Biochemist: One glutamate stands out on a strand of this target, an SH3 domain-containing protein from Flavobacterium, because it meets both a tyrosine and an arginine of the starting minibinder.

The target sequence is: MKALYHFIVLVFALFSANTYSQETTHQEETQKVYVLKPVPNHAYQHVYFPKTNFIKKRGGFENYEALVGKKVVVVNKIKEKKEGWIVLLKLEDGGKFFGVYQTIEAHLEKAIEKGELEIAL

The 80-residue binder starts as: DEEIELILEFLRMLAQAIEEYKDYLSEEDFIQILQILYELEDIVEEYYGGNEELIDKIYEVRHYVAELFVDKIEEEEQNQ

Structure prediction before any mutation:
């Protein structure tokens, strides 16, 4: 009952979709670049890398050291949280994460606070 | 458990619909779909946390949508 109610509310939220307006352009015009920082044991808490099994399923190579130090940019903000936004990131150089993922998700402000991302020059 | 099957069927139907209609979806449509999938994940974690199949399926669909969205943005940049 409760889960079905929340599912119905979620479908109703879909139908309350407003006009497609706005605001998809801010990151392309604002050059905000971040650097992926090393984290002990690759235990990222706010940069959301795919699980190992998903990476291998796509034929990727899970090499975090190849990613550390690379620059990432925000594609778009997706969902507001208490302390910032869930965003989509892509590699600035146009590459793919682990050779197979075009984008990853992050809680941007938390990732910066915890030292998982750093604002680049 | 019938609610779990309903959610899994919704995810299958959504993935099919997105694959069929991806060329007709706007950036706003993709953003709304991603937001809905995050909200679904929150609900599932609250009520069914520990059902790895369900969490993994939400993740698969969400990332498929996210990659289509990035493709859409890059196409529109070329056309500008």
């Amino acid at each position: 009952m409760k889960a079905l109610y929340h599912f119905i509310v979620l479908v109703f939220a879909l139908f309350s979709a407003n006009t497609y307006s706005q605001e998809t352009t801010h990151q392309e015009e604002t050059q905000k670049v971040y650097v992926l920082k090393p984290v002990p044991n690759h235990a990222y808490q706010h940069v959301y890398f795919p699980k190992t099994n998903f990476i291998k399923k796509r034929g990727g190579f899970e090499n975090y050291e190849a990613l550390v130090g690379k620059k990432v940019v925000v594609v778009n903000k997706i969902k507001e949280k208490k302390e910032g936004w869930i965003v989509l990131l892509k590699l600035e150089d146009g590459g793919k994460f682990f050779g197979v993922y075009q984008t990853i998700e992050a809680h941007l402000e938390k990732a910066i606070e915890k030292g998982e991302l750093e604002i680049a020059l | 458990d019938e609610e779990i099957e309903l959610i899994l069927e919704f995810l299958r139907m959504l993935a099919q619909a997105i694959e069929e209609y991806k060329d007709y979806l706007s950036e706003e449509d993709f953003i709304q779909i991603l937001q809905i999938l995050y909200e679904l994940e929150d609900i599932v974690e609250e009520y069914y946390g520990g059902n790895e199949e369900l969490i993994d399926k939400i993740y698969e669909v969400r990332h498929y949508v996210a990659e289509l969205f990035v493709d859409k943005i890059e196409e529109e940049e070329q056309n500008q």

Structural biologist: That is the target's E105, touching the binder's Y38 and R62. Every structure and shift in affinity here is computed from modelled interfaces, and none is measured. Each candidate is compared with the parent, the best design so far.

Biochemist: What does E77V do, late in the binder's helix 3?

Structural biologist: Predicted affinity is essentially unchanged. Neither glutamate nor valine keeps a steady contact with the target, so the parent stays.

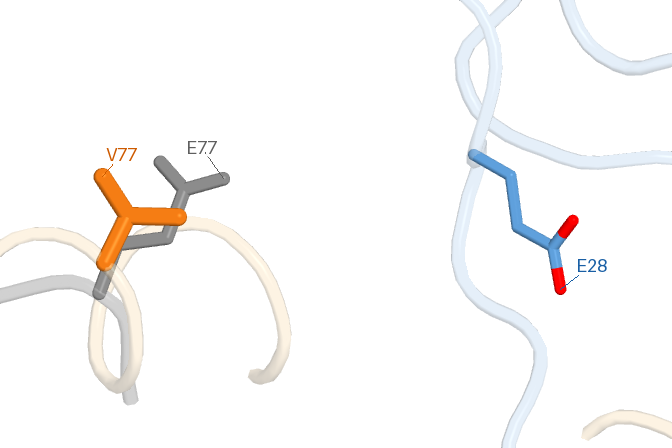
E77V near the target's E28, with the old side chain gray, the new one orange and target residues blue. These views use one predicted model apiece and draw its polar contacts as dashes; the text follows the consensus of the predictions, so the two can differ.

Biochemist: And Y38Q, in helix 2?

Structural biologist: Predicted affinity falls sharply, so tyrosine stays. Its ring lies against the target's I78, K79 and I86, and it hydrogen-bonds to E105. Glutamine keeps only the K79 contact, probably lacking the breadth and reach to serve both the greasy patch and the glutamate.

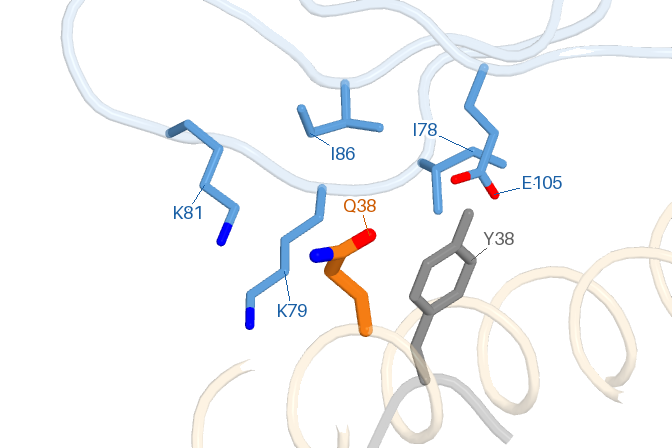
Y38Q with the target's I78, K79, K81, I86 and E105.

Biochemist: What about shortening an acid in helix 3, with E67D?

Structural biologist: The prediction is about level, and the parent stands. Aspartate keeps the salt bridge to the target's R58, and a hydrogen bond to Q102 now uses its own backbone. The binder shifts, bringing its H63 into a hydrogen bond with the target's T103, which may offset the shorter reach.

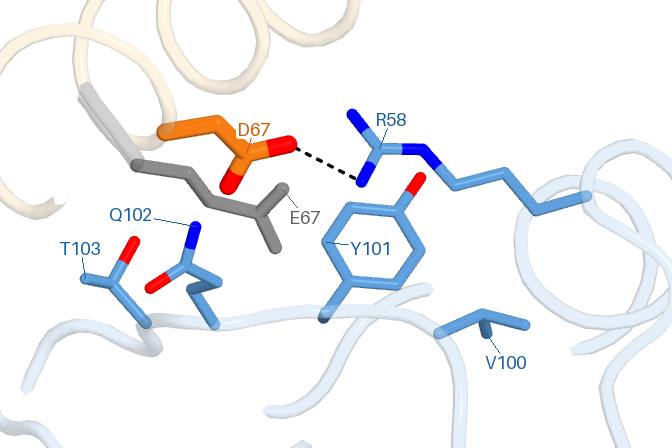
E67D with the target's R58, Y101, Q102 and T103.

Biochemist: How does I36T fare, in helix 2?

Structural biologist: Predicted affinity hardly moves, so isoleucine remains. It touches the target's L14, whereas threonine touches L10. The binder's I33 takes over at L14, perhaps compensating for the smaller, more polar side chain.

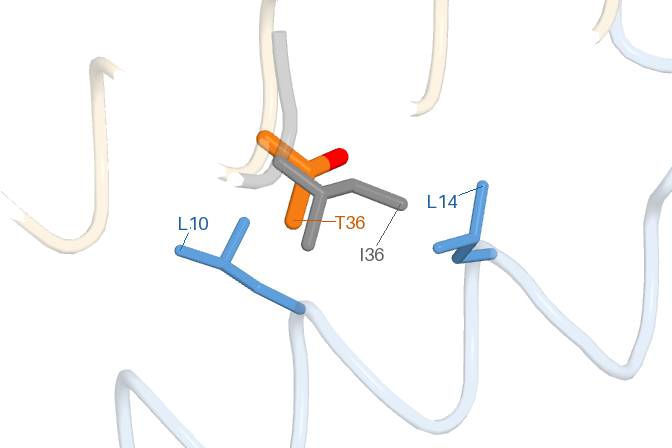
I36T with the target's L10 and L14.

Biochemist: And its neighbor, with Q35N?

Structural biologist: That is expected to enhance affinity, and the candidate becomes the parent. Both amides hydrogen-bond to the backbone of the target's I78, but asparagine rests against K79 instead of I78. The binder's F69 and I73 also reach the target's I78 and V75. The shorter amide may seat the binder more snugly, although the binder's D42 and E67 lose polar contacts.

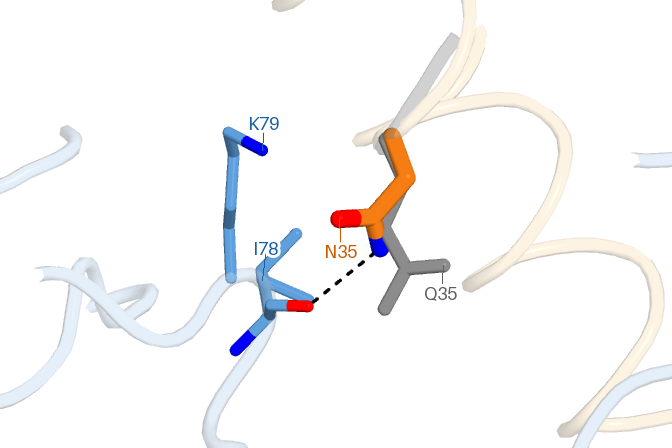
Q35N with the target's I78 and K79.

Biochemist: What happens with E27I, at the start of helix 2?

Structural biologist: The predicted effect is neutral, and the change is dropped. Glutamate only grazes the target's N76, and isoleucine finds no steady partner for its hydrophobic surface.

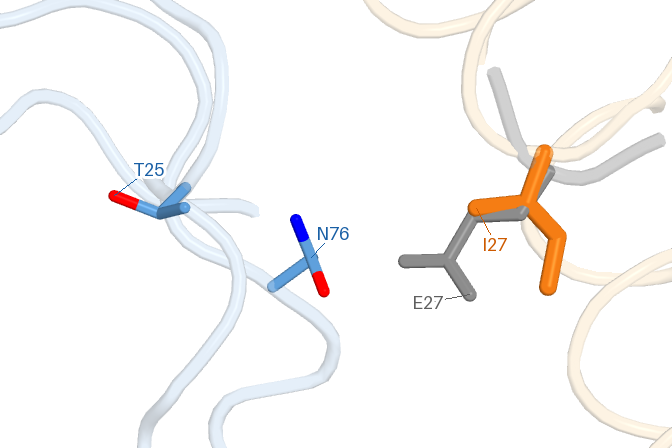
E27I with the target's T25 and N76.

Biochemist: And H63F, in the middle of helix 3?

Structural biologist: It comes out far behind in the prediction, so histidine stays. Histidine sits against the target's Y101 and T103 and hydrogen-bonds to the T103 backbone. Phenylalanine keeps Y101 and reaches F49 and P50, but its ring cannot make that bond. The new hydrophobic contacts apparently fail to replace a polar anchor.

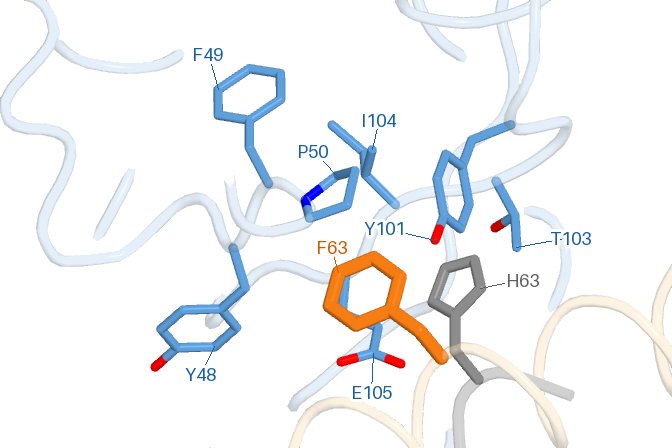
H63F with the target's F49, P50, Y101 and T103.

Biochemist: What does L40R do in helix 2?

Structural biologist: It is expected to reduce affinity, and the parent is kept. Leucine nestles against the target's F7, while arginine has no steady contact. The binder shifts, and its F10 loses F7 too. A charged side chain probably suits this nonpolar helix face poorly.

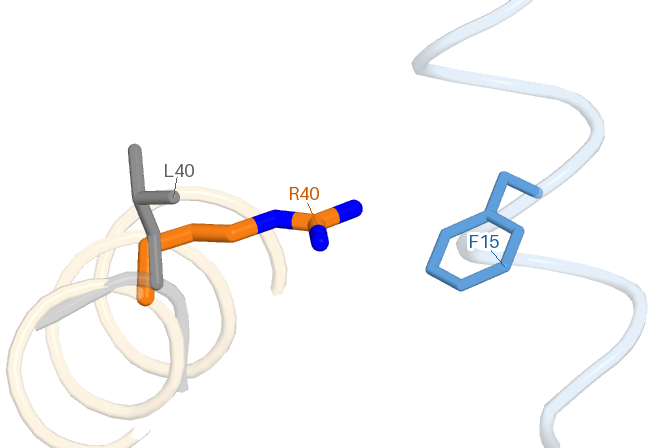
L40R near the target's F15, with the old binder laid onto the new pose.

Biochemist: How about V70L, in helix 3?

Structural biologist: Predicted affinity rises, making this the new parent. Both residues touch the target's V75, Q102 and T103, so the longer leucine may simply fill that space better. Other contacts are gained and lost, including a new one between the binder's I73 and the target's N76, leaving the cause uncertain.

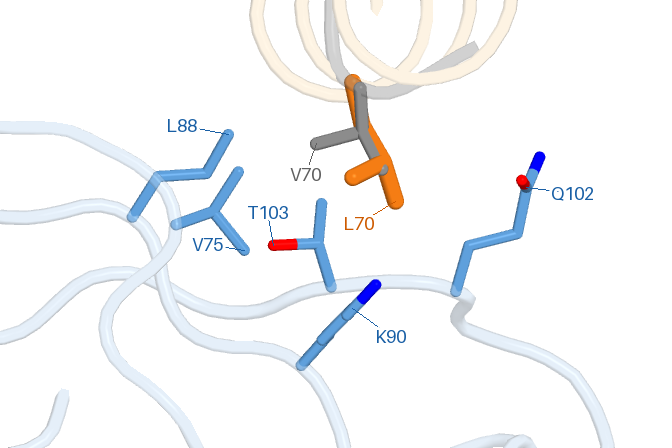
V70L with the target's V75, L88, Q102 and T103.

Biochemist: What if E27Q and Q32K come together in helix 2?

Structural biologist: The pair comes out ahead in the prediction, and both carry forward. Position 27 goes from no steady contact to brushing the target's H26, while position 32 gives up faint contacts with A17 and N18. Elsewhere, the binder's E3 gains contacts with the target's M1 and K2, and its I43 with L10. The changed residues' own contacts don't explain the gain, and neither can be credited alone.

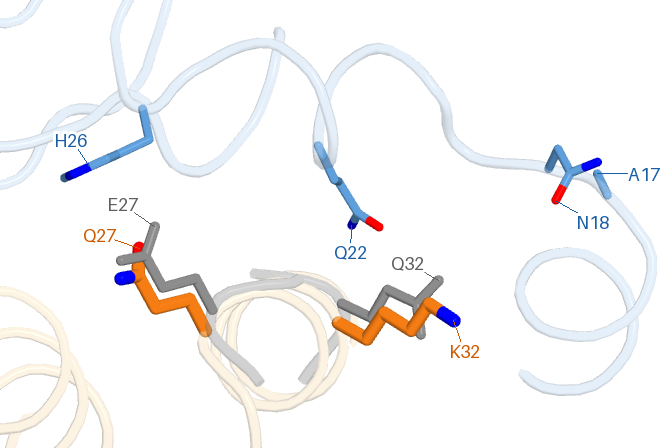
E27Q and Q32K with the target's A17, N18, Q22 and H26.

Biochemist: And E28K in helix 2, combined with E67D?

Structural biologist: Predicted affinity is much lower, so neither is adopted. The binder's position 28 has no steady contact either way, and D67 still pairs with the target's R58. However, the binder's H63 loses its packing and hydrogen bond with the target's T103. This candidate alone cannot separate the two changes.

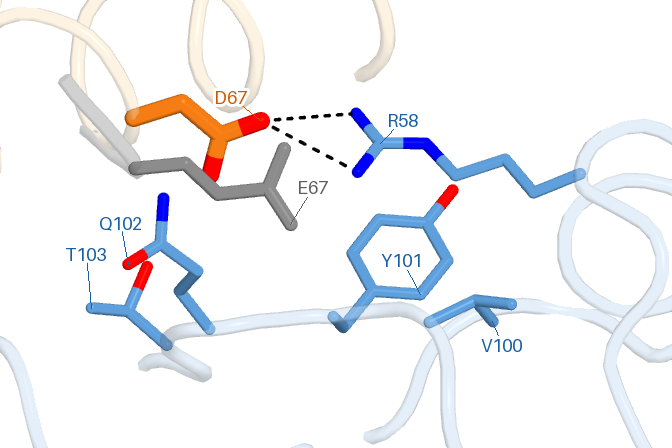
E67D with the target's R58, Y101, Q102 and T103.

Biochemist: Then what does E67D do alone on this parent?

Structural biologist: The predicted effect is strongly negative, so glutamate stays. The bridge to the target's R58 survives, but the binder's H63, A66 and L70 lose packing against the target's T103, E105 and L88, respectively. Perhaps the shorter acid holds its bridge only by displacing helix 3, which the starting design could accommodate and this parent cannot.

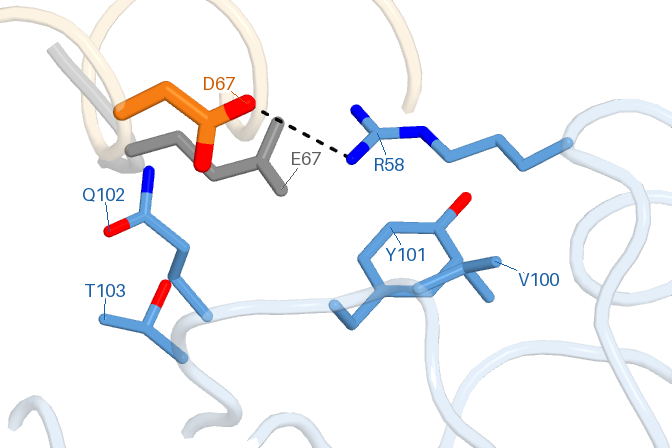
E67D alone, with the target's R58, Y101, Q102 and T103.

Biochemist: And E28K alone?

Structural biologist: Predicted affinity holds steady, as does the parent. Lysine merely skims the target's Y20, where glutamate had no steady partner. That points to E67D as the source of the pair's loss.

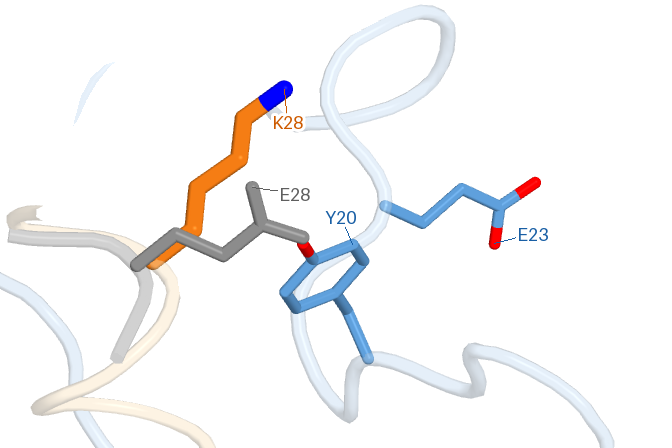
E28K with the target's Y20 and E23.

Biochemist: What about A17N in helix 1, together with E67D?

Structural biologist: Predicted affinity falls a long way, and both are discarded. Neither alanine nor asparagine steadily touches the target. D67 retains the target's R58, while the binder's E3 loses its bonds to the target's A3 and L4 backbones. E67D could account for the drop, but the separate effect of A17N is unknown.

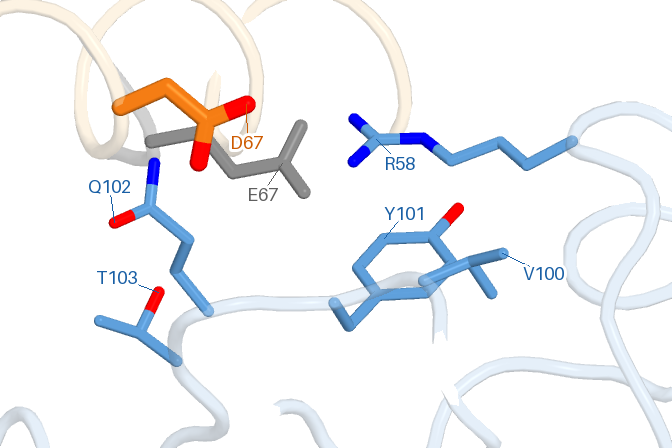
E67D in the candidate carrying A17N, with the target's R58, Y101, Q102 and T103.

Biochemist: How does L34M do, in helix 2?

Structural biologist: It ties with the parent in the prediction, so leucine stays. The flexible methionine keeps the contact with the target's I78 and also reaches E105. The binder's H63 loses a hydrogen bond to that glutamate, among other losses that may cancel any benefit.

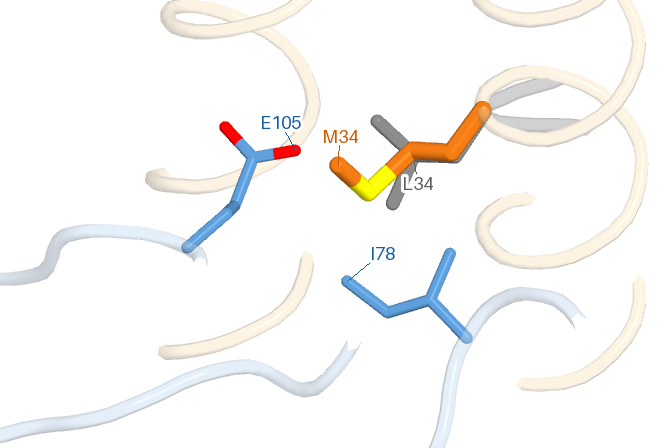
L34M with the target's I78 and E105.

Biochemist: And K32M, in the same helix?

Structural biologist: Predicted affinity is about the same, and lysine is retained. Neither side chain holds a steady target contact, so this parent seems not to depend on a positive charge there.

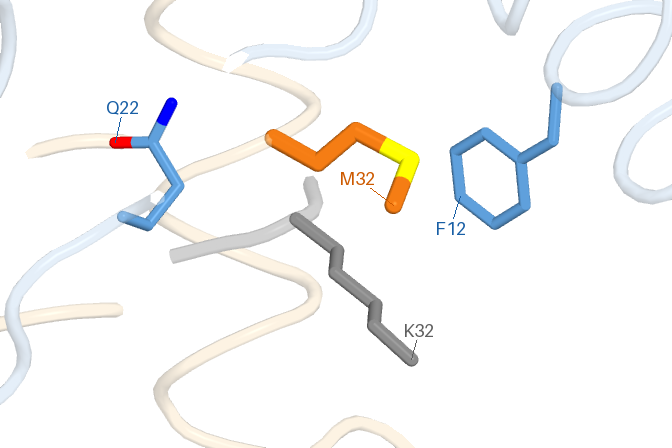
K32M with the target's F12 and Q22.

Biochemist: Which design is best overall?

Structural biologist: The one carrying E27Q, Q32K, Q35N and V70L. Its predicted affinity is far higher than the starting design's, and its interface is modelled with confidence.

Its sequence is: DEEIELILEFLRMLAQAIEEYKDYLSQEDFIKILNILYELEDIVEEYYGGNEELIDKIYEVRHYVAELFLDKIEEEEQNQ

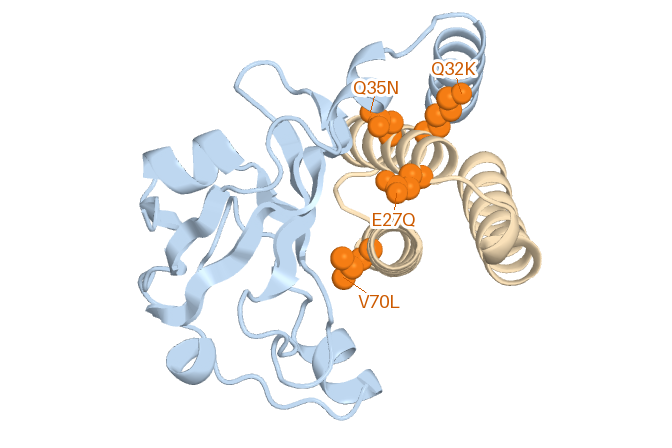
The final complex, with the target pale blue, the binder pale orange and side chains that differ from the start as orange spheres.

Biochemist: So what does this target want from a binder?

Structural biologist: Along the target's strands, the predictions favor tyrosine at binder position 38, spanning I78, I86 and E105, and a short amide at 35, bonded to the I78 backbone. In helix 3 they favor histidine at 63, bonded to the target's T103 backbone, and leucine at 70 against its V75 and L88. The target's F7 suits a nonpolar residue such as leucine at binder position 40, and its R58 suits the full reach of glutamate at 67.

The predictions disfavor glutamine at 38, phenylalanine at 63, arginine at 40 and, in the improved binder, aspartate at 67. Binder positions 27, 28, 32, 34, 36 and 77 tolerate the single changes tried there, with little predicted gain.